Client: The target is a MaoC family dehydratase from a Chloroflexota bacterium. What is the site like?

Consultant: It is a stretch of beta strands with neighbouring loops, carrying both charged and hydrophobic side chains.

Client: Here is the target sequence: MPVPKVGQYAERSMMITPDHLEAFARLSGDRNPAHFDDSFARGIGFDGRIAHGAVTASLLSAVLGMDLPGPGSIFLEQRIRFTKPVYPGDRITARLAVAKVREDKPIVTLSAVVTKADGTRVAEGELVVLVREPATA

And here is the starting minibinder, 77 residues long: SIEEDRREIRELEEIKAPLEPISEVLFDLVYDADQAGDEESFKALMAMAFVVGNALQAVETRLDFVRARLERRLANQ

Consultant: That design has no reliably predicted position on the target. All the structures and binding effects we discuss are computed, so experiments might tell a different story.

Client: The first mutant combines Lys16 to Ile in the binder's first helix with Phe50 to His and Glu60 to Asp in its second. What happens?

Consultant: It is predicted to bind far better and becomes the baseline. The binder now takes a defined position. His50 hydrogen bonds to the backbone of target Phe75 and rests against target Leu76. Asp60 forms a salt bridge with target Arg79, which Ile16 only grazes. This mutant alone cannot tell us which mutation matters.

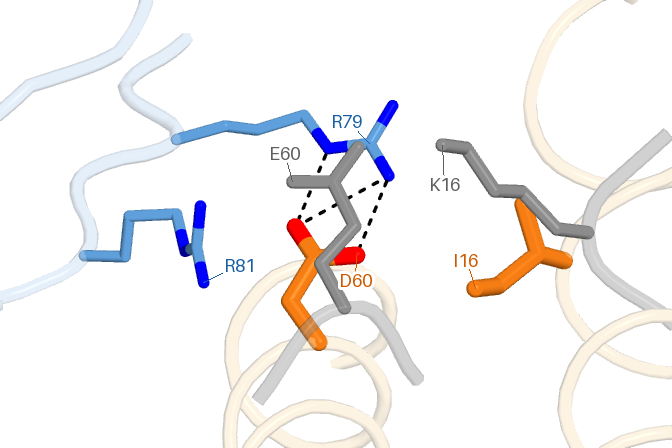
Glu60 to Asp and Lys16 to Ile near target Arg79 and Arg81, with old side chains gray, new ones orange and target residues blue. Here and below, any dashes link polar atoms that lie close in one sampled model; the text follows the consensus of the predictions, so the two can differ.

Client: What about Glu20 to Ile, in the first helix?

Consultant: It ranks lower than the baseline. Glu20 makes a salt bridge with target Arg79, whereas uncharged isoleucine hardly reaches that residue. Losing the charge pair is the likely cost.

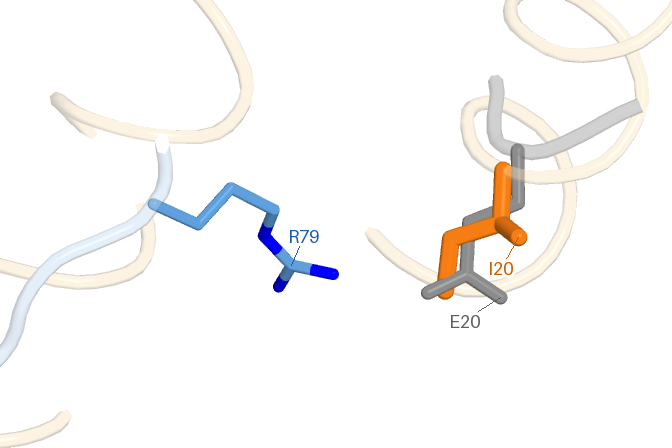
Glu20 to Ile beside target Arg79.

Client: And Asp28 to Glu and Val30 to Trp in the first helix, together with His50 to Leu?

Consultant: Predicted binding is greatly reduced, and the binder has no dependable placement. In the baseline, Asp28 pairs with target Arg102 and Lys105, despite lying near the target's acidic Asp104. Val30 and His50 both lean on target Leu76. Leucine cannot supply the histidine's hydrogen bond, and tryptophan may be too bulky, but the blame cannot be divided.

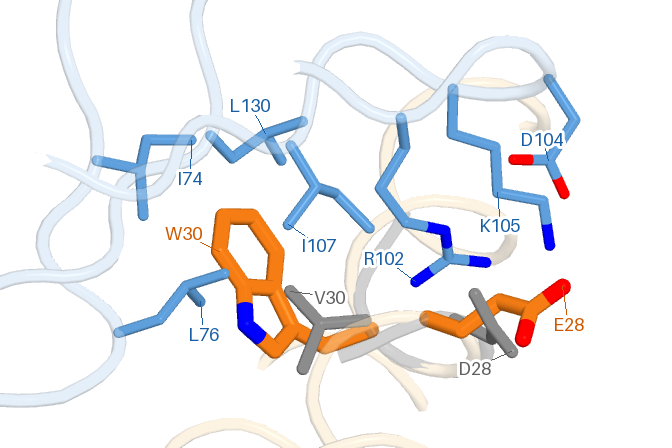
Val30 to Trp and Asp28 to Glu, overlaid on the baseline pose, near target Leu76, Arg102, Asp104 and Lys105.

Client: How does Asp60 to Glu fare by itself, restoring the starting residue?

Consultant: It ranks far lower, so Asp60 stays. Both acids form a salt bridge with target Arg79, and the contacts do not explain the gap. Still, the reversal suggests that the shorter side chain contributes to the first mutant's gain.

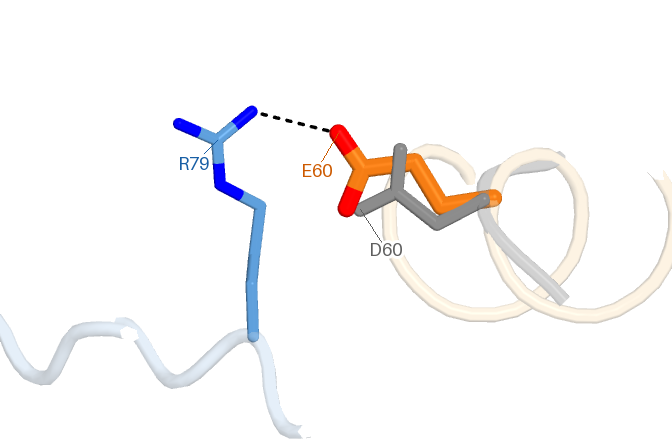
Asp60 to Glu beside target Arg79.

Client: What does Phe27 to Trp do in the first helix?

Consultant: The modelled interface improves, and this is the new baseline. Either ring lies against target Leu76, Glu77, Ile107 and Val128. The larger indole probably covers this mostly hydrophobic strand surface more fully. The gain comes despite the loss of a salt bridge between binder Glu24 and target Arg102.

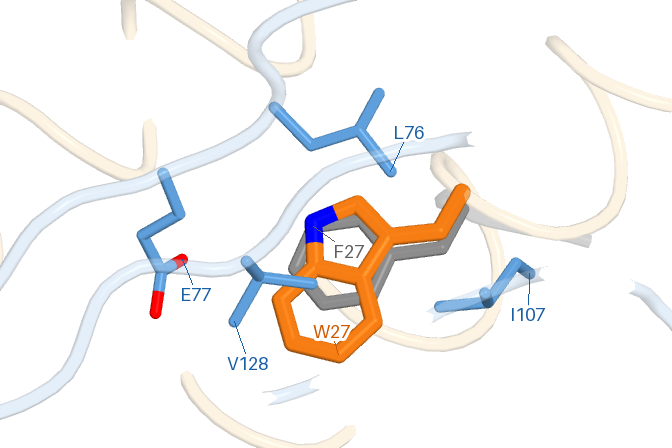
Phe27 to Trp among target Leu76, Glu77, Ile107 and Val128.

Client: Suppose Tyr31 to Ile in the first helix comes with Asp60 to Glu and Asp64 to Lys in the second.

Consultant: That mutant underperforms badly in silico, with no trustworthy pose. In the baseline, Tyr31 sits against target Lys105, Pro106 and Leu130, while Asp60 and Asp64 pair with target Arg79 and Arg81 respectively. Removing the ring could hurt, as could putting lysine near arginine. However, Asp60 to Glu is already costly alone, so we cannot judge the other two.

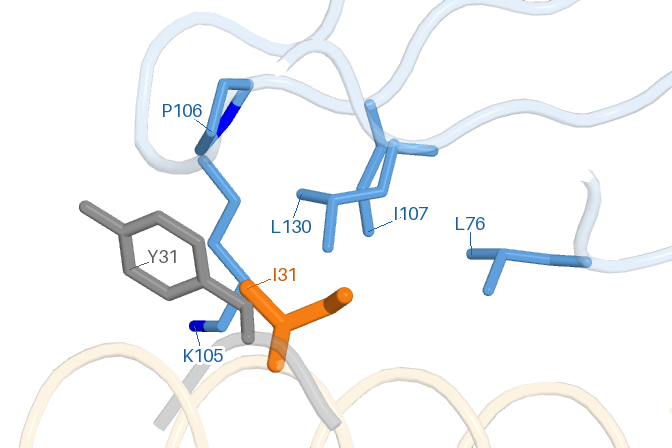
Tyr31 to Ile near target Lys105, Pro106 and Leu130.

Client: What about Trp27 to Tyr, Tyr31 to Met and Asp34 to Tyr, all along the first helix?

Consultant: This combination is predicted to bind far worse, and its position on the target becomes uncertain. It replaces the two aromatic residues covering the target's strands and the loop around its Pro106. It also removes the acid that pairs with target Arg132. Any of these changes might be responsible.

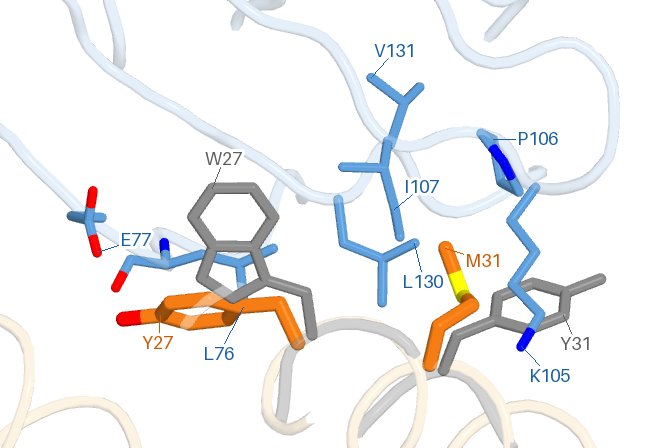
Trp27 to Tyr and Tyr31 to Met, overlaid on the baseline pose, near target Leu76, Glu77, Lys105, Pro106, Ile107 and Leu130.

Client: And Gln57 to Ile, in the second helix?

Consultant: The modelled interface deteriorates sharply, leaving no reliable pose. Gln57 lies along target Arg79 and hydrogen bonds to the backbone of target Ile80. Isoleucine's branched, nonpolar side chain cannot make that bond, which may help hold the helix against the strand.

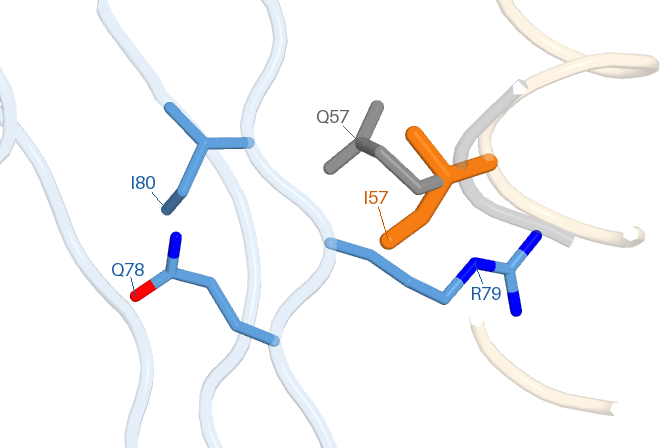
Gln57 to Ile beside target Gln78, Arg79 and Ile80.

Client: How about Glu20 to Asp?

Consultant: Predicted binding is reduced. Aspartate keeps the salt bridge with target Arg79 but lacks the packing that glutamate makes against it in this baseline. Taken with the isoleucine mutant, this suggests that both charge and reach matter here.

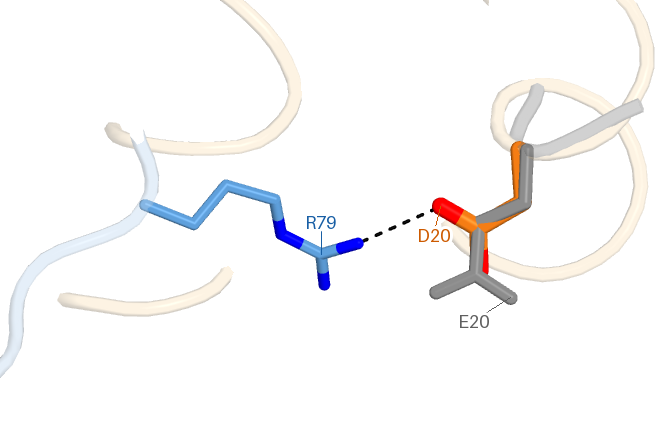
Glu20 to Asp beside target Arg79.

Client: What comes of Glu71 to Ala, toward the end of the second helix?

Consultant: Predicted binding is essentially unchanged, and the baseline keeps Glu71. Neither side chain has a lasting contact with the target, which fits that result.

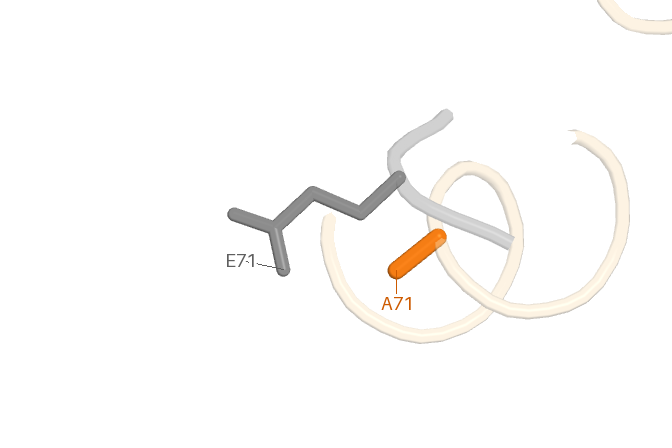
Glu71 to Ala, with no target residue close enough to draw.

Client: And Met46 to Leu, in the same helix?

Consultant: It outperforms the baseline in silico and is carried forward. Both residues press against target Ile74, so the contacts alone do not explain the gain. Leucine is less flexible and may fit that hydrophobic side chain with less loss of freedom.

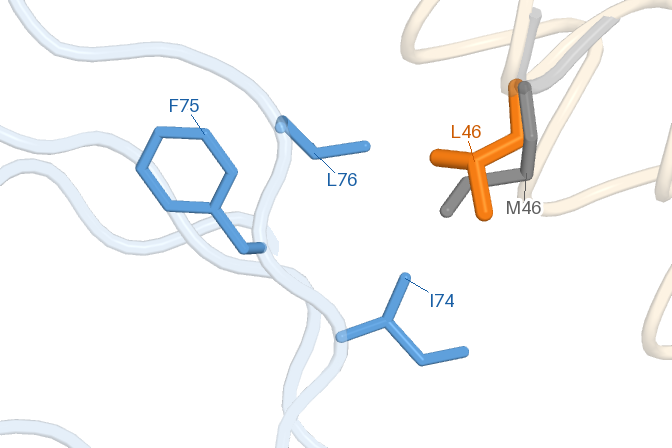
Met46 to Leu near target Ile74, Phe75 and Leu76.

Client: How does Gln57 to Asn compare?

Consultant: It ranks lower. The shorter amide still hydrogen bonds to the backbone of target Ile80, but no longer rests on target Arg79. Glutamine's extra methylene apparently lets it do both.

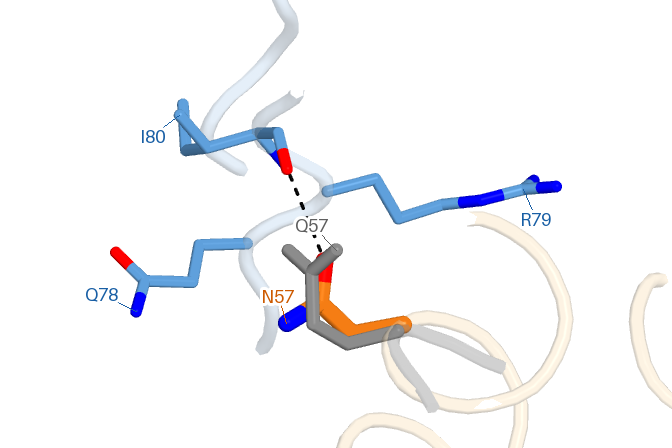
Gln57 to Asn beside target Gln78, Arg79 and Ile80.

Client: What about His50 to Phe, back to the starting residue?

Consultant: This mutant is predicted to bind worse. Phenylalanine contacts target Phe75 and Leu76, as histidine does in this baseline, but it cannot hydrogen bond to the Phe75 backbone. That points to a ring nitrogen as histidine's advantage.

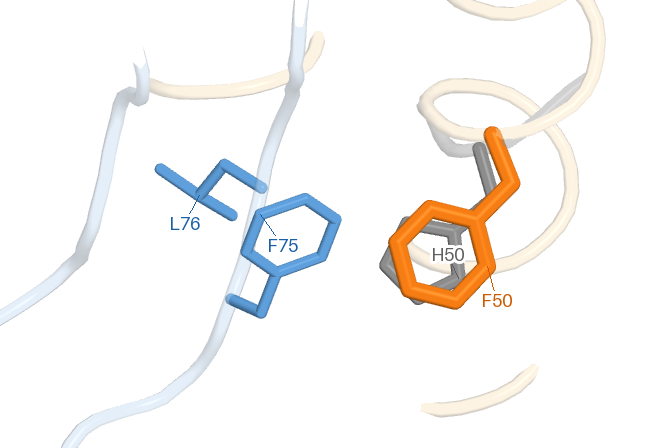
His50 to Phe beside target Phe75 and Leu76.

Client: And Gln57 to Ser?

Consultant: The modelled interface deteriorates. Serine hydrogen bonds to the target backbone at Gln78 instead of Ile80, and the packing against target Arg79 is gone. Both polar replacements lose less ground than isoleucine, consistent with a backbone bond being valuable and glutamine's length adding to it.

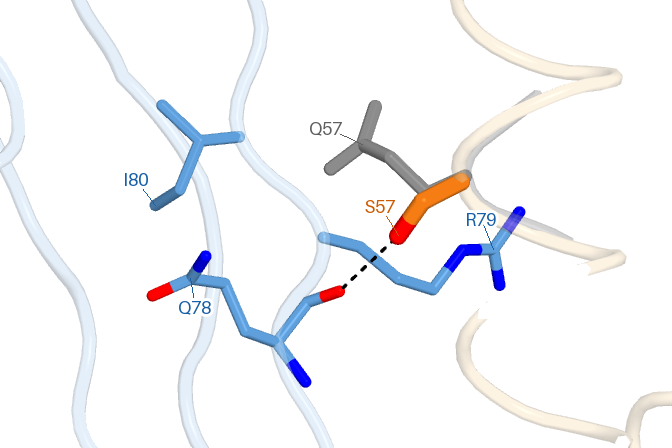
Gln57 to Ser beside target Gln78, Arg79 and Ile80.

Client: What happens with Gly53 to Phe, in the second helix?

Consultant: It ranks far lower. Gly53 only brushes target Glu77 and Gln78, while phenylalanine spreads across the target strand from Phe75 to Gln78. Meanwhile, binder His50 loses its packing on target Phe75 and Leu76, and binder Gln57 comes away from target Arg79. The ring probably acts as a wedge where glycine lets the helix sit close.

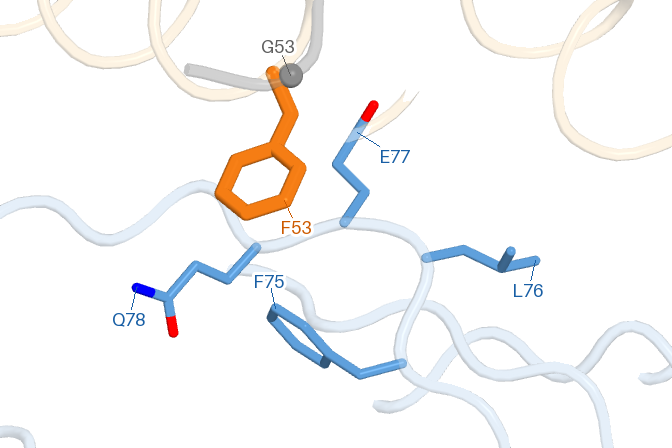
Gly53 to Phe beside target Phe75, Leu76, Glu77 and Gln78.

Client: And Leu56 to Phe, a helical turn further along?

Consultant: Predicted binding is much reduced. Either residue touches target Arg79, but with phenylalanine that arginine loses its packing with binder Gln57 and its salt bridge with binder Asp60. The larger ring seems to disturb the arrangement around it.

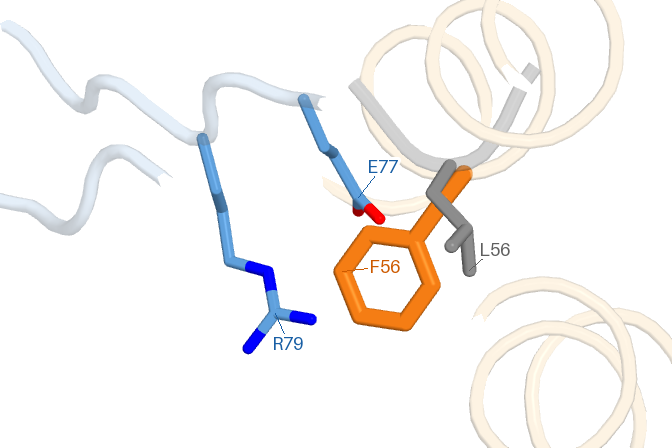
Leu56 to Phe near target Glu77 and Arg79.

Client: What if Leu56 to Phe comes with Glu20 to Gly and Asp34 to Gln?

Consultant: The mutant underperforms in silico by a wide margin. Gly20 gives up the salt bridge to target Arg79, although Phe56 still contacts that residue. Gln34 trades the bridge to target Arg132 for glancing contacts with it and with target Ile74 and Leu130. Binder Asp60 gains a bridge to target Arg81, evidently not enough to compensate. Since Leu56 to Phe is very costly alone, the other mutations' share is unclear.

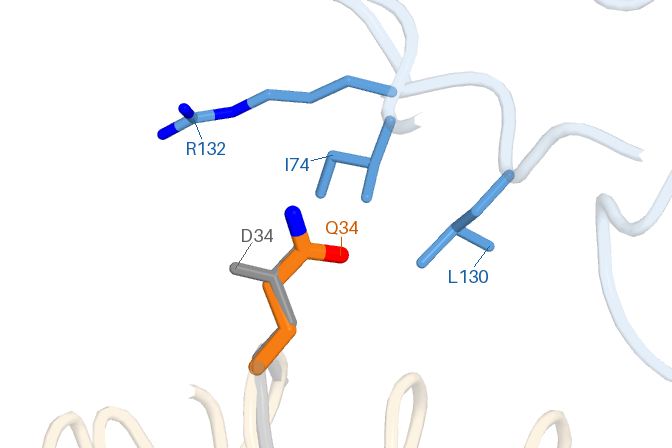
Asp34 to Gln near target Ile74, Leu130 and Arg132.

Client: How does Leu56 to Asp fare?

Consultant: It is predicted to bind far worse. Aspartate replaces leucine's packing on target Arg79 with a salt bridge, but it sits near the target's negative Glu77, and binder Glu20 loses its own bridge to that arginine. Repulsion and competition between acids plausibly outweigh the new pair.

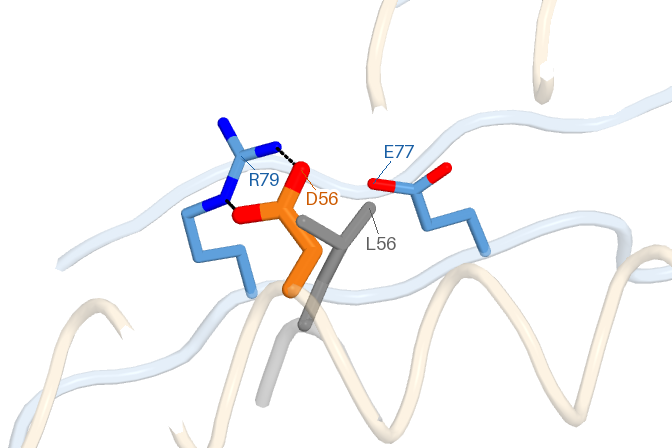
Leu56 to Asp near target Glu77 and Arg79.

Client: Which design ranks highest overall?

Consultant: The baseline carrying Lys16 to Ile, Phe27 to Trp, Met46 to Leu, Phe50 to His and Glu60 to Asp. It ranks far above the start and has a confidently predicted interface. Its sequence is: SIEEDRREIRELEEIIAPLEPISEVLWDLVYDADQAGDEESFKALLAMAHVVGNALQAVDTRLDFVRARLERRLANQ

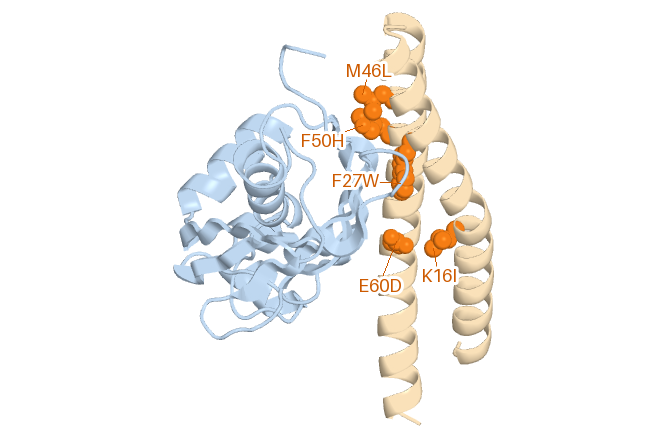
The whole final complex, with the target pale blue, the binder pale orange and side chains that differ from the start as orange spheres.

Client: So what does this target want from a binder?

Consultant: The predictions favor two helices that cover the target's hydrophobic strand surface and hydrogen bond to its backbone. A large aromatic, Trp27, suits the patch around target Leu76, Ile107 and Val128, and Leu46 suits target Ile74. Binder Val30, Tyr31 and Phe42 extend the packing, though none is tested alone. The backbone bonds are best served by a polar ring, His50, at target Phe75 and a long amide, Gln57, at target Ile80.

Around target Arg79, the predictions favor a long acid at binder position 20, a short acid at 60 and leucine at 56. Binder Ser23 hydrogen bonds to target Glu77, and Asp64 rests on target Arg81. Binder Asp28, Asp32 and Asp34 meet the positive charges of the target's loops at Arg102, Lys105 and Arg132, though their individual worth is unresolved.

For predicted binding, avoid a bulky ring at binder position 53, an aromatic or acid at 56, and replacements that give up the backbone bonds at 50 and 57. Check side-chain length even when the charge stays the same, and weigh each new contact against those it displaces.